Designing a Minibinder Against a Bacterial Nuclear Transport Factor 2 Family Protein

The binder covers a mostly helical patch on its target, a bacterial nuclear transport factor 2 family protein. Alanine, leucine, proline and tyrosine lie alongside polar and charged residues there, facing the second and third helices of the 70-residue minibinder.

Target sequence: MSIQKMKEMFREMVISKNAALIPYYYHQEFLLYTNEQVTNYDEFLRSHQKYYATDIQYNVAYDEEAWVEQGNKLAGRVFITTSTKDTPPQKIEVILIAHYREDKLYRLWELTYPDWSKLPAFKE

Starting binder sequence: GLEAFLAAPKNPRTDEEFHAYAREAQRVWNELVAAGGSDAELDAVQRDVDRQAAKVDREKREREREERRQ

Backbone model:
Amino acid sequence: MSIQKMKEMFREMVISKNAALIPYYYHQEFLLYTNEQVTNYDEFLRSHQKYYATDIQYNVAYDEEAWVEQGNKLAGRVFITTSTKDTPPQKIEVILIAHYREDKLYRLWELTYPDWSKLPAFKE
Amino acid sequence: GLEAFLAAPKNPRTDEEFHAYAREAQRVWNELVAAGGSDAELDAVQRDVDRQAAKVDREKREREREERRQ
């Protein structure tokens, strides 16, 4: 259930760049911990509205062997490839742990390689 | 445009209906950004999205309660 819902979120929100789906998939008390940063729901929403309005394109692939799920918690390894017309494709490895509450993402811990915030597509 | 989006009757009740609504909301948002739309116009789209998402959540909770009673 949770793995399939996360794959749906990557497909429907990330690949399609649809920030209007954030309140559908994410709990209002959501906190994101990524690469030593902590981001709350409002900051997460604004960041995605900003980037989804640019020409950044997203693709997602999954390491199907790495999924672990128990109750409302899961962990996984996914690969996000980003590209623009001005930058070459960049593959980002993401190790994640997610907790769900009320059928929505409540907490997400991510480590990314490379650090996504330092990639040229996300500058400015 | 924005006026048509806000005026249109909207009552997404299922997950599939909400996803279709969300695609339209994102299309309107993107058009506003490309046209240099104001923060107030963007906020109007977001308020509508928040309202519809809350409605869908409430209806899902009500359906789940009814299913448990049966």

All structures and effects on binding described here are computed predictions, not laboratory measurements. Each round changes the running best, initially the starting design. Target residues are labelled as such, and all others belong to the binder.

Q: If we swap in H19K on helix 2, does the binder hold on any differently?

A: Yes, it is predicted to hold on better. H19 rests against target E12, L21 and Y24 and hydrogen-bonds to target Y25. Lysine stays against target Y24 and forms a salt bridge with target E8. That charge pairing seems to outweigh the losses, including a bridge from K60 to target D103. H19K is carried forward.

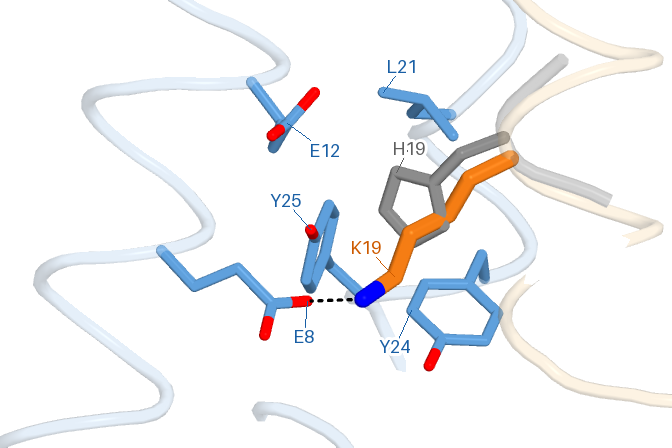
H19K, with the old side chain gray, the new one orange, and target E8, E12, L21, Y24 and Y25 blue. Only one of the repeated predictions is pictured each time, with dashes for its possible hydrogen bonds; only those that persist from model to model count as bonds in the text.

Q: What is the verdict on Q46W in helix 3: tighter, looser or the same?

A: Looser, in the prediction. Tryptophan keeps the contact with target L45 and adds target A20 and P23, but gives up glutamine's hydrogen bond to target Q49. Extra nonpolar surface apparently does not repay that loss.

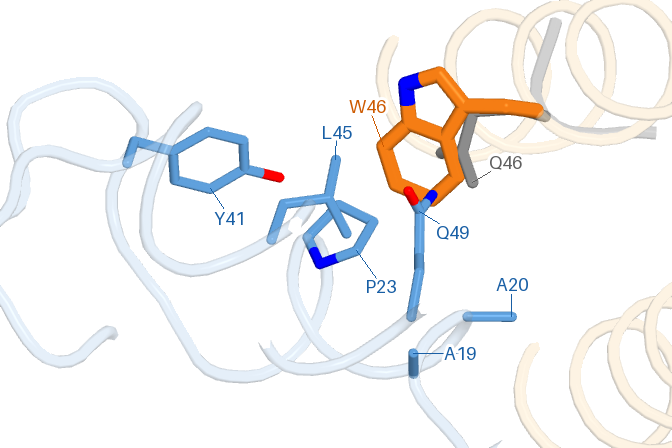
Q46W beside target A20, P23, L45 and Q49.

Q: Does N30R in helix 2 disrupt association with the target?

A: Yes, predicted association weakens. N30 has no lasting partner, while arginine hydrogen-bonds to the backbone of target S16. Meanwhile Q26 trades its bonds to the backbone of target A19 and A20 for that of target K17, probably a poor exchange.

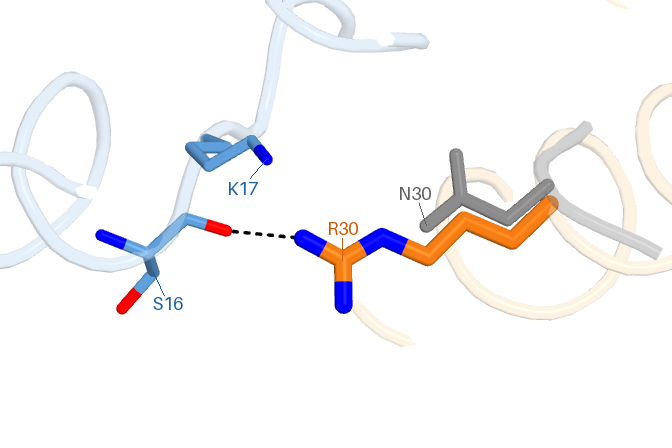
N30R beside target S16 and K17.

Q: With F18W and A22I in helix 2, does the binder's hold change?

A: Yes, it is predicted to lose much of its hold. F18 lies against target L21 and Y24, and A22 against target A20 and L21. The variant cannot be placed reliably on the target. Two larger side chains may crowd this patch, but neither can be blamed alone.

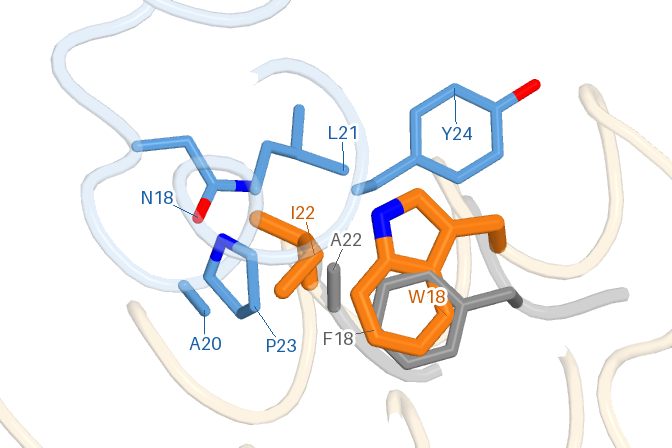
F18W and A22I laid onto the earlier design's pose, with target N18, A20, L21 and Y24.

Q: Do K19I and W29H in helix 2 make binding tighter, looser or the same?

A: Much looser, as modelled. Isoleucine touches target E12 but cannot replace lysine's salt bridge to target E8. Histidine only grazes target Q49, where tryptophan makes fuller contact. Either loss could matter.

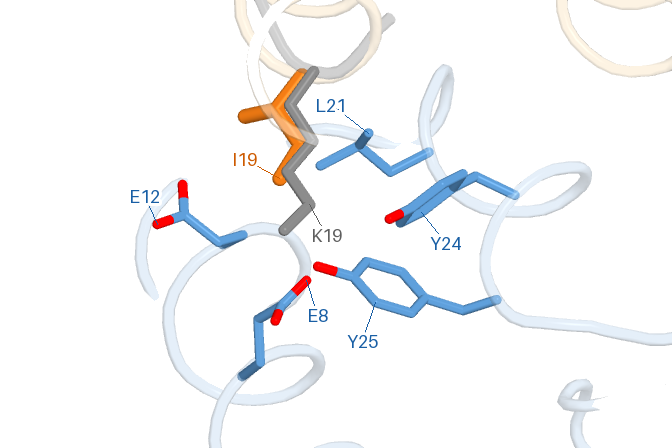
K19I among target E8, E12 and Y24.

Q: Do K19H and, in helix 3, A40E disrupt association?

A: Yes, computed association weakens. Histidine recovers its original contacts, including the bond to target Y25, and forfeits the bridge to target E8. Position 40 has no steady partner either way. This agrees with the first round, although A40E may contribute.

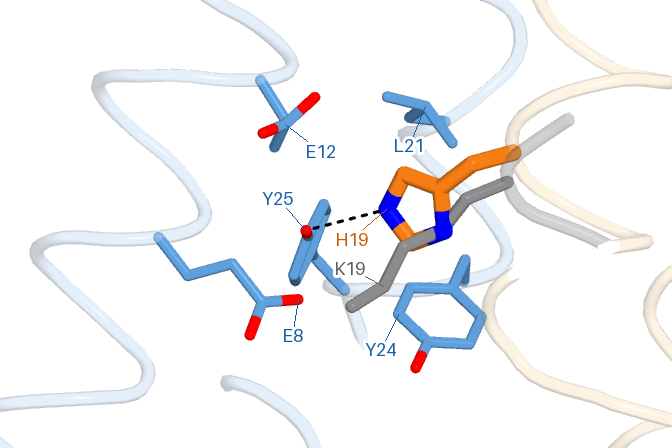
K19H among target E8, E12, L21, Y24 and Y25.

Q: If we swap in Q26M on helix 2, is the hold any different?

A: Yes, the predicted hold weakens. Methionine still leans on target N18, but lacks the amide that hydrogen-bonds to the backbone of target A19 and A20. Similar size seems insufficient where the target offers polar backbone groups.

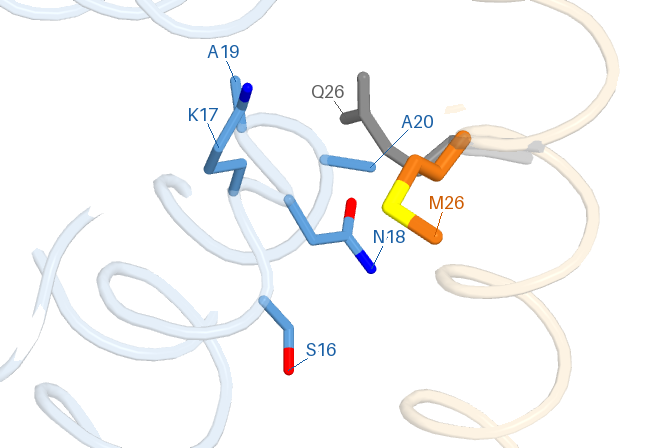
Q26M beside target N18, A19 and A20.

Q: What is the verdict on W29Y with A54E in helix 3?

A: Looser, by prediction. Tyrosine meets target Q49 as tryptophan does, and position 54 makes no persistent target contact before or after. The contacts do not explain this result.

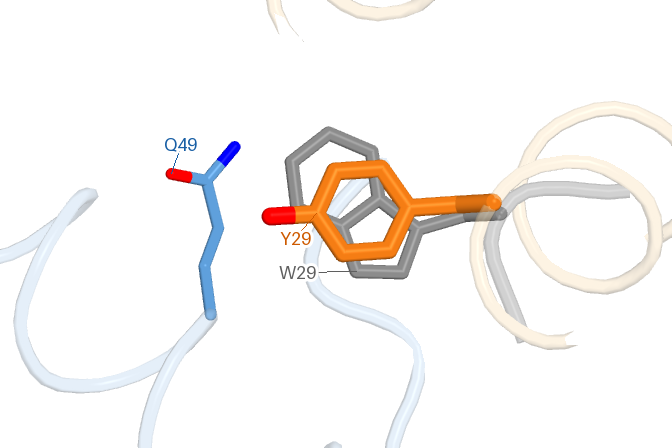
W29Y beside target Q49.

Q: Do W29H and, in helix 3, V49L disrupt association?

A: Yes, modelled association suffers greatly. Histidine loses the contact with target Q49, while leucine sits against target A20 as valine does. Both variants containing W29H fare badly, which suggests the larger ring matters, though neither tests it alone.

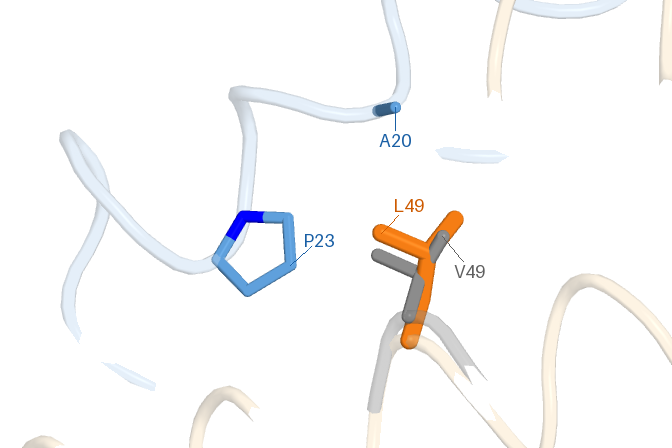
V49L beside target A20 and P23.

Q: With K19Y and, in helix 3, D57F, does the binder hold on differently?

A: Yes, its predicted hold is far weaker. Tyrosine hydrogen-bonds to target E8 and Y25, and phenylalanine lies against target Y24, D103 and K104. However, the salt bridges to target E8 and K104 both disappear, and A22 loses contact with target A20. The rings appear to be poor compensation for paired charges.

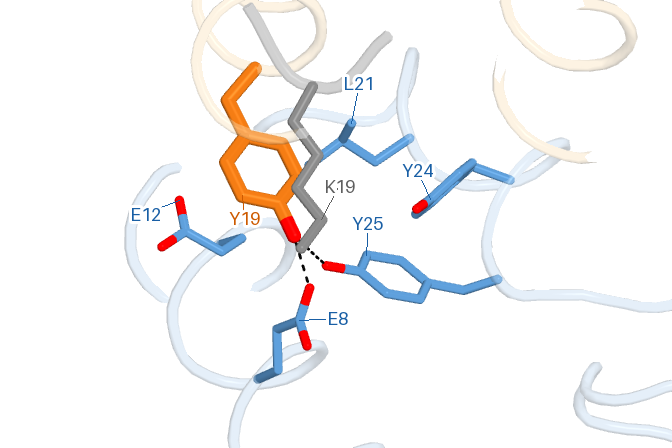
K19Y among target E8, E12, L21 and Y25.

Q: Is binding with D57N tighter, looser or the same?

A: Far looser, as computed. Asparagine has nearly aspartate's shape but no charge, and the salt bridge to target K104 gives way to faint contact with target P23 and K104. K60 regains its bridge to target D103 without rescuing the design. This points strongly to the negative charge at position 57.

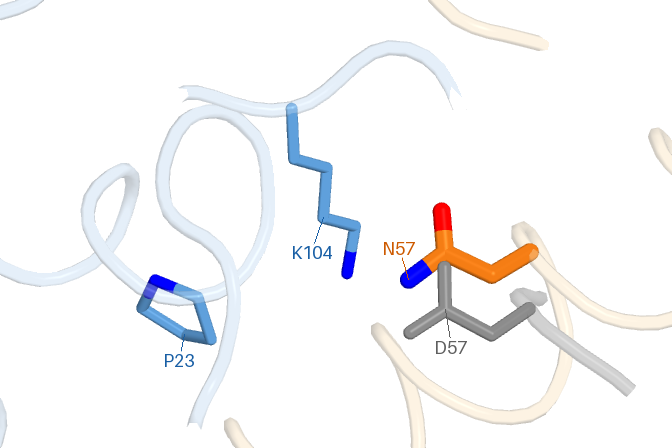
D57N beside target P23 and K104.

Q: Do Q52N and V56F in helix 3 disrupt association?

A: No, predicted association improves. Neither original residue steadily touches the target, nor does N52, but F56 reaches target Y24. K60 also no longer sits near the like-charged target K5. The new aromatic contact is a plausible cause, though the changes are not tested separately. Both join H19K in the running best.

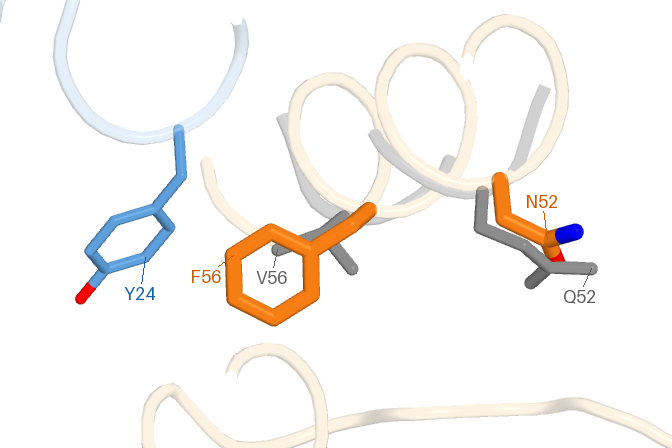
Q52N and V56F with target Y24.

Q: If we swap in D15M and A22T on helix 2, does the hold change?

A: Yes, it is predicted to weaken sharply. Methionine stays against target Y24 but loses aspartate's hydrogen bond to it. Threonine, like alanine, bonds to target N18 and touches target A20 and L21. K19 leaves target Y24 and gains a bridge to target E12. The lost bond or the added bulk at position 22 could be responsible.

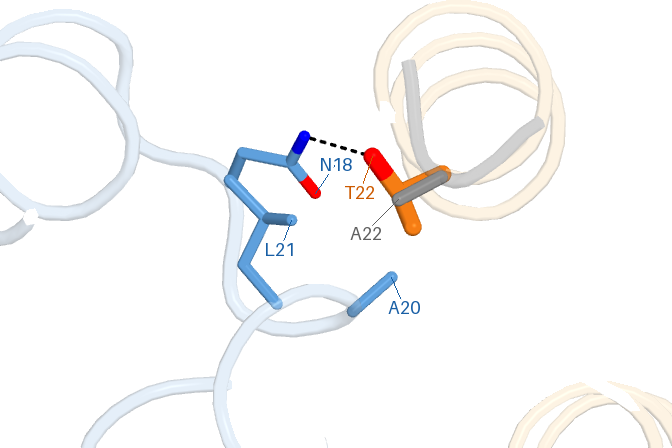
A22T beside target N18, A20 and L21.

Q: What is the verdict on F18I with Q26Y?

A: Much looser in the prediction, with no dependable bound arrangement. The changes remove the ring that covers target L21 and Y24 and the amide that bonds to the backbone of target A19 and A20. Their separate costs are unknown.

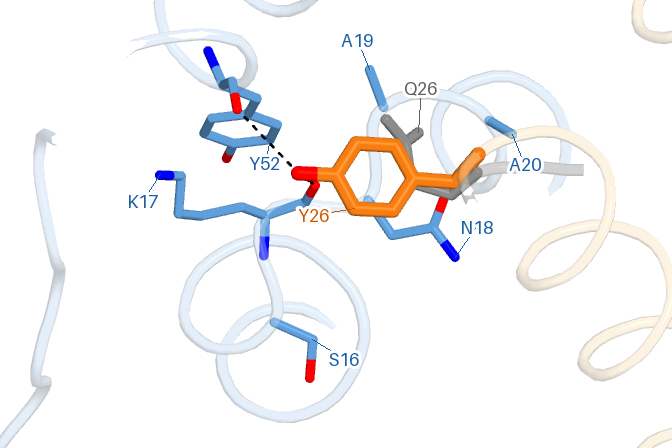
Q26Y beside target N18, A19 and A20.

Q: Do A53K and A54P in helix 3 disrupt association?

A: Yes, predicted association is severely disrupted. The binder's small A53 normally nestles against target P23, and the variant finds no convincing placement. Lysine may be too large there, and proline may distort the helix.

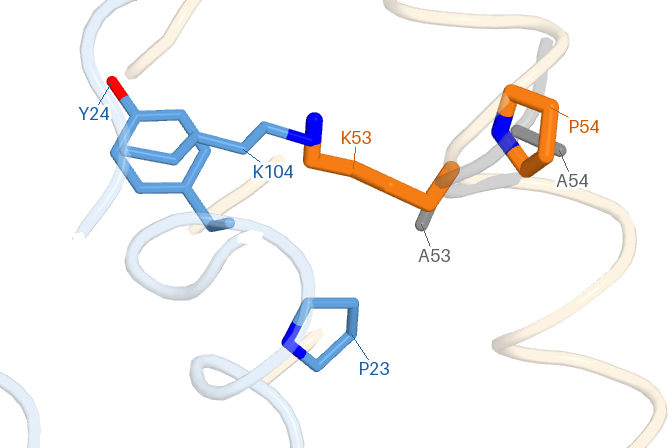
A53K and A54P with target P23, Y24 and K104.

Q: If we swap in N30R now that N52 and F56 are present, does the hold change?

A: Yes, the modelled hold weakens again. Arginine reaches the backbone of target S16, while Q26 gains a bond to the backbone of target K17 and loses its bond to target A20. Disturbing Q26 again looks costly.

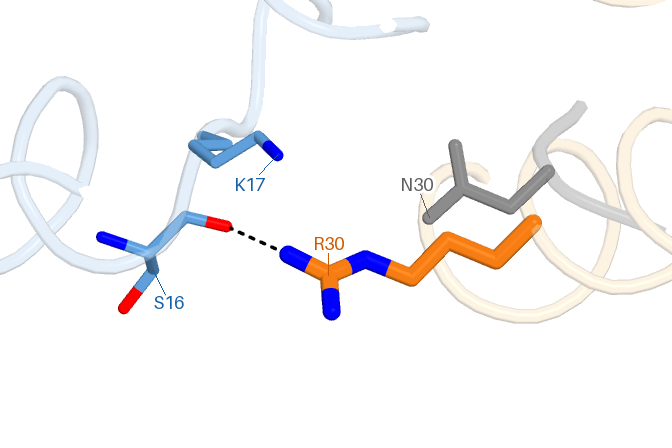
N30R with target S16 and K17.

Q: Is binding with A53P tighter, looser or the same?

A: Far looser, by prediction. Alanine fits against target P23, but the proline variant has no trustworthy position on the target. Proline lacks the backbone hydrogen that helices use for bonding, so it may deform helix 3.

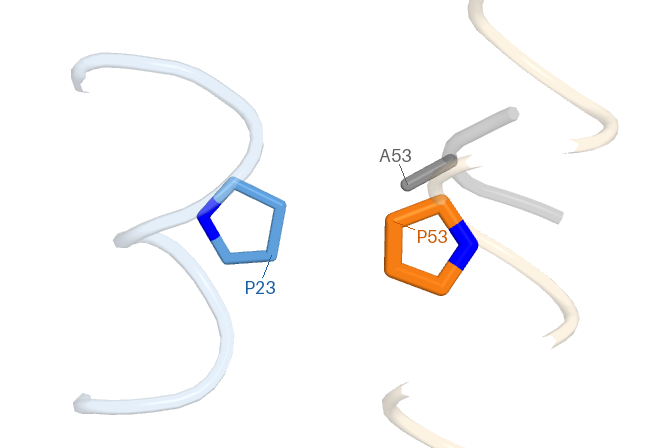
A53P beside target P23.

Q: Do W29Y and N30R together disrupt association?

A: No, predicted association is about the same, and the running best stays. Tyrosine keeps the contact with target Q49, and arginine now bonds to the backbone of target K17. Q26 retains its backbone bonds and adds a hydrogen bond to target Q49, while V33 meets target A53. W29Y seems to offset the cost of N30R, perhaps by sparing those Q26 bonds.

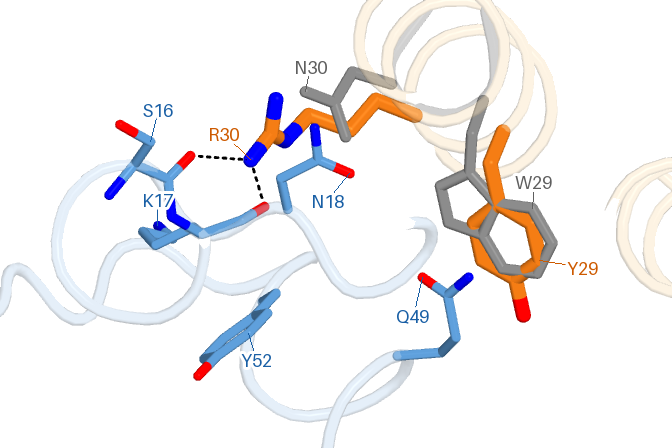
W29Y and N30R with target S16, K17 and Q49.

Q: With D15L and D57L, does the binder hold on any differently?

A: Yes, it is expected to hold far less well. Both leucines touch target Y24, and L57 also meets target K104, but the hydrogen bond from D15 and the salt bridge from D57 are gone. A22 and Q26 also lose bonds to target N18 and A20, respectively. Nonpolar contact seems unable to replace these polar links.

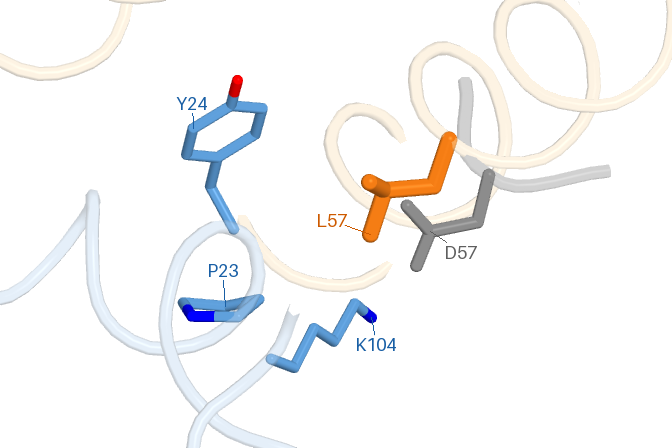
D57L beside target P23, Y24 and K104.

The best design overall carries H19K, Q52N and V56F. It is predicted to bind far better than the start, and its interface is modelled with confidence.

Final binder sequence: GLEAFLAAPKNPRTDEEFKAYAREAQRVWNELVAAGGSDAELDAVQRDVDRNAAKFDREKREREREERRQ

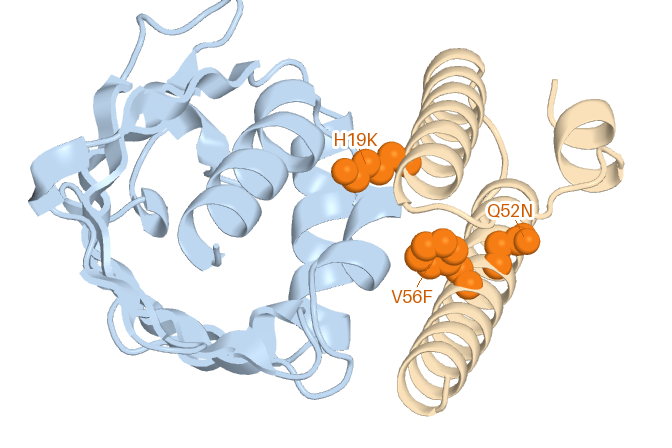
The final complex, with the target pale blue, the binder pale orange, and the H19K, Q52N and V56F side chains as orange spheres.

The predictions favor a binder that covers target L21 and Y24 with aromatic rings, F18 on both and F56 on the tyrosine, and that pairs charges nearby: K19 with target E8 and D57 with target K104. They also favor hydrogen-bonding glutamines, Q26 for the backbone of target A19 and A20, and Q46 for target Q49. Less directly, since the evidence comes mostly from paired changes, they support D15 bonding to target Y24, a large ring at position 29, and small alanines at 22 and 53.

The predictions discourage neutralizing position 57, trading polar links for nonpolar bulk, placing proline in this stretch of helix 3, and adding contacts that pull Q26 from its backbone partners.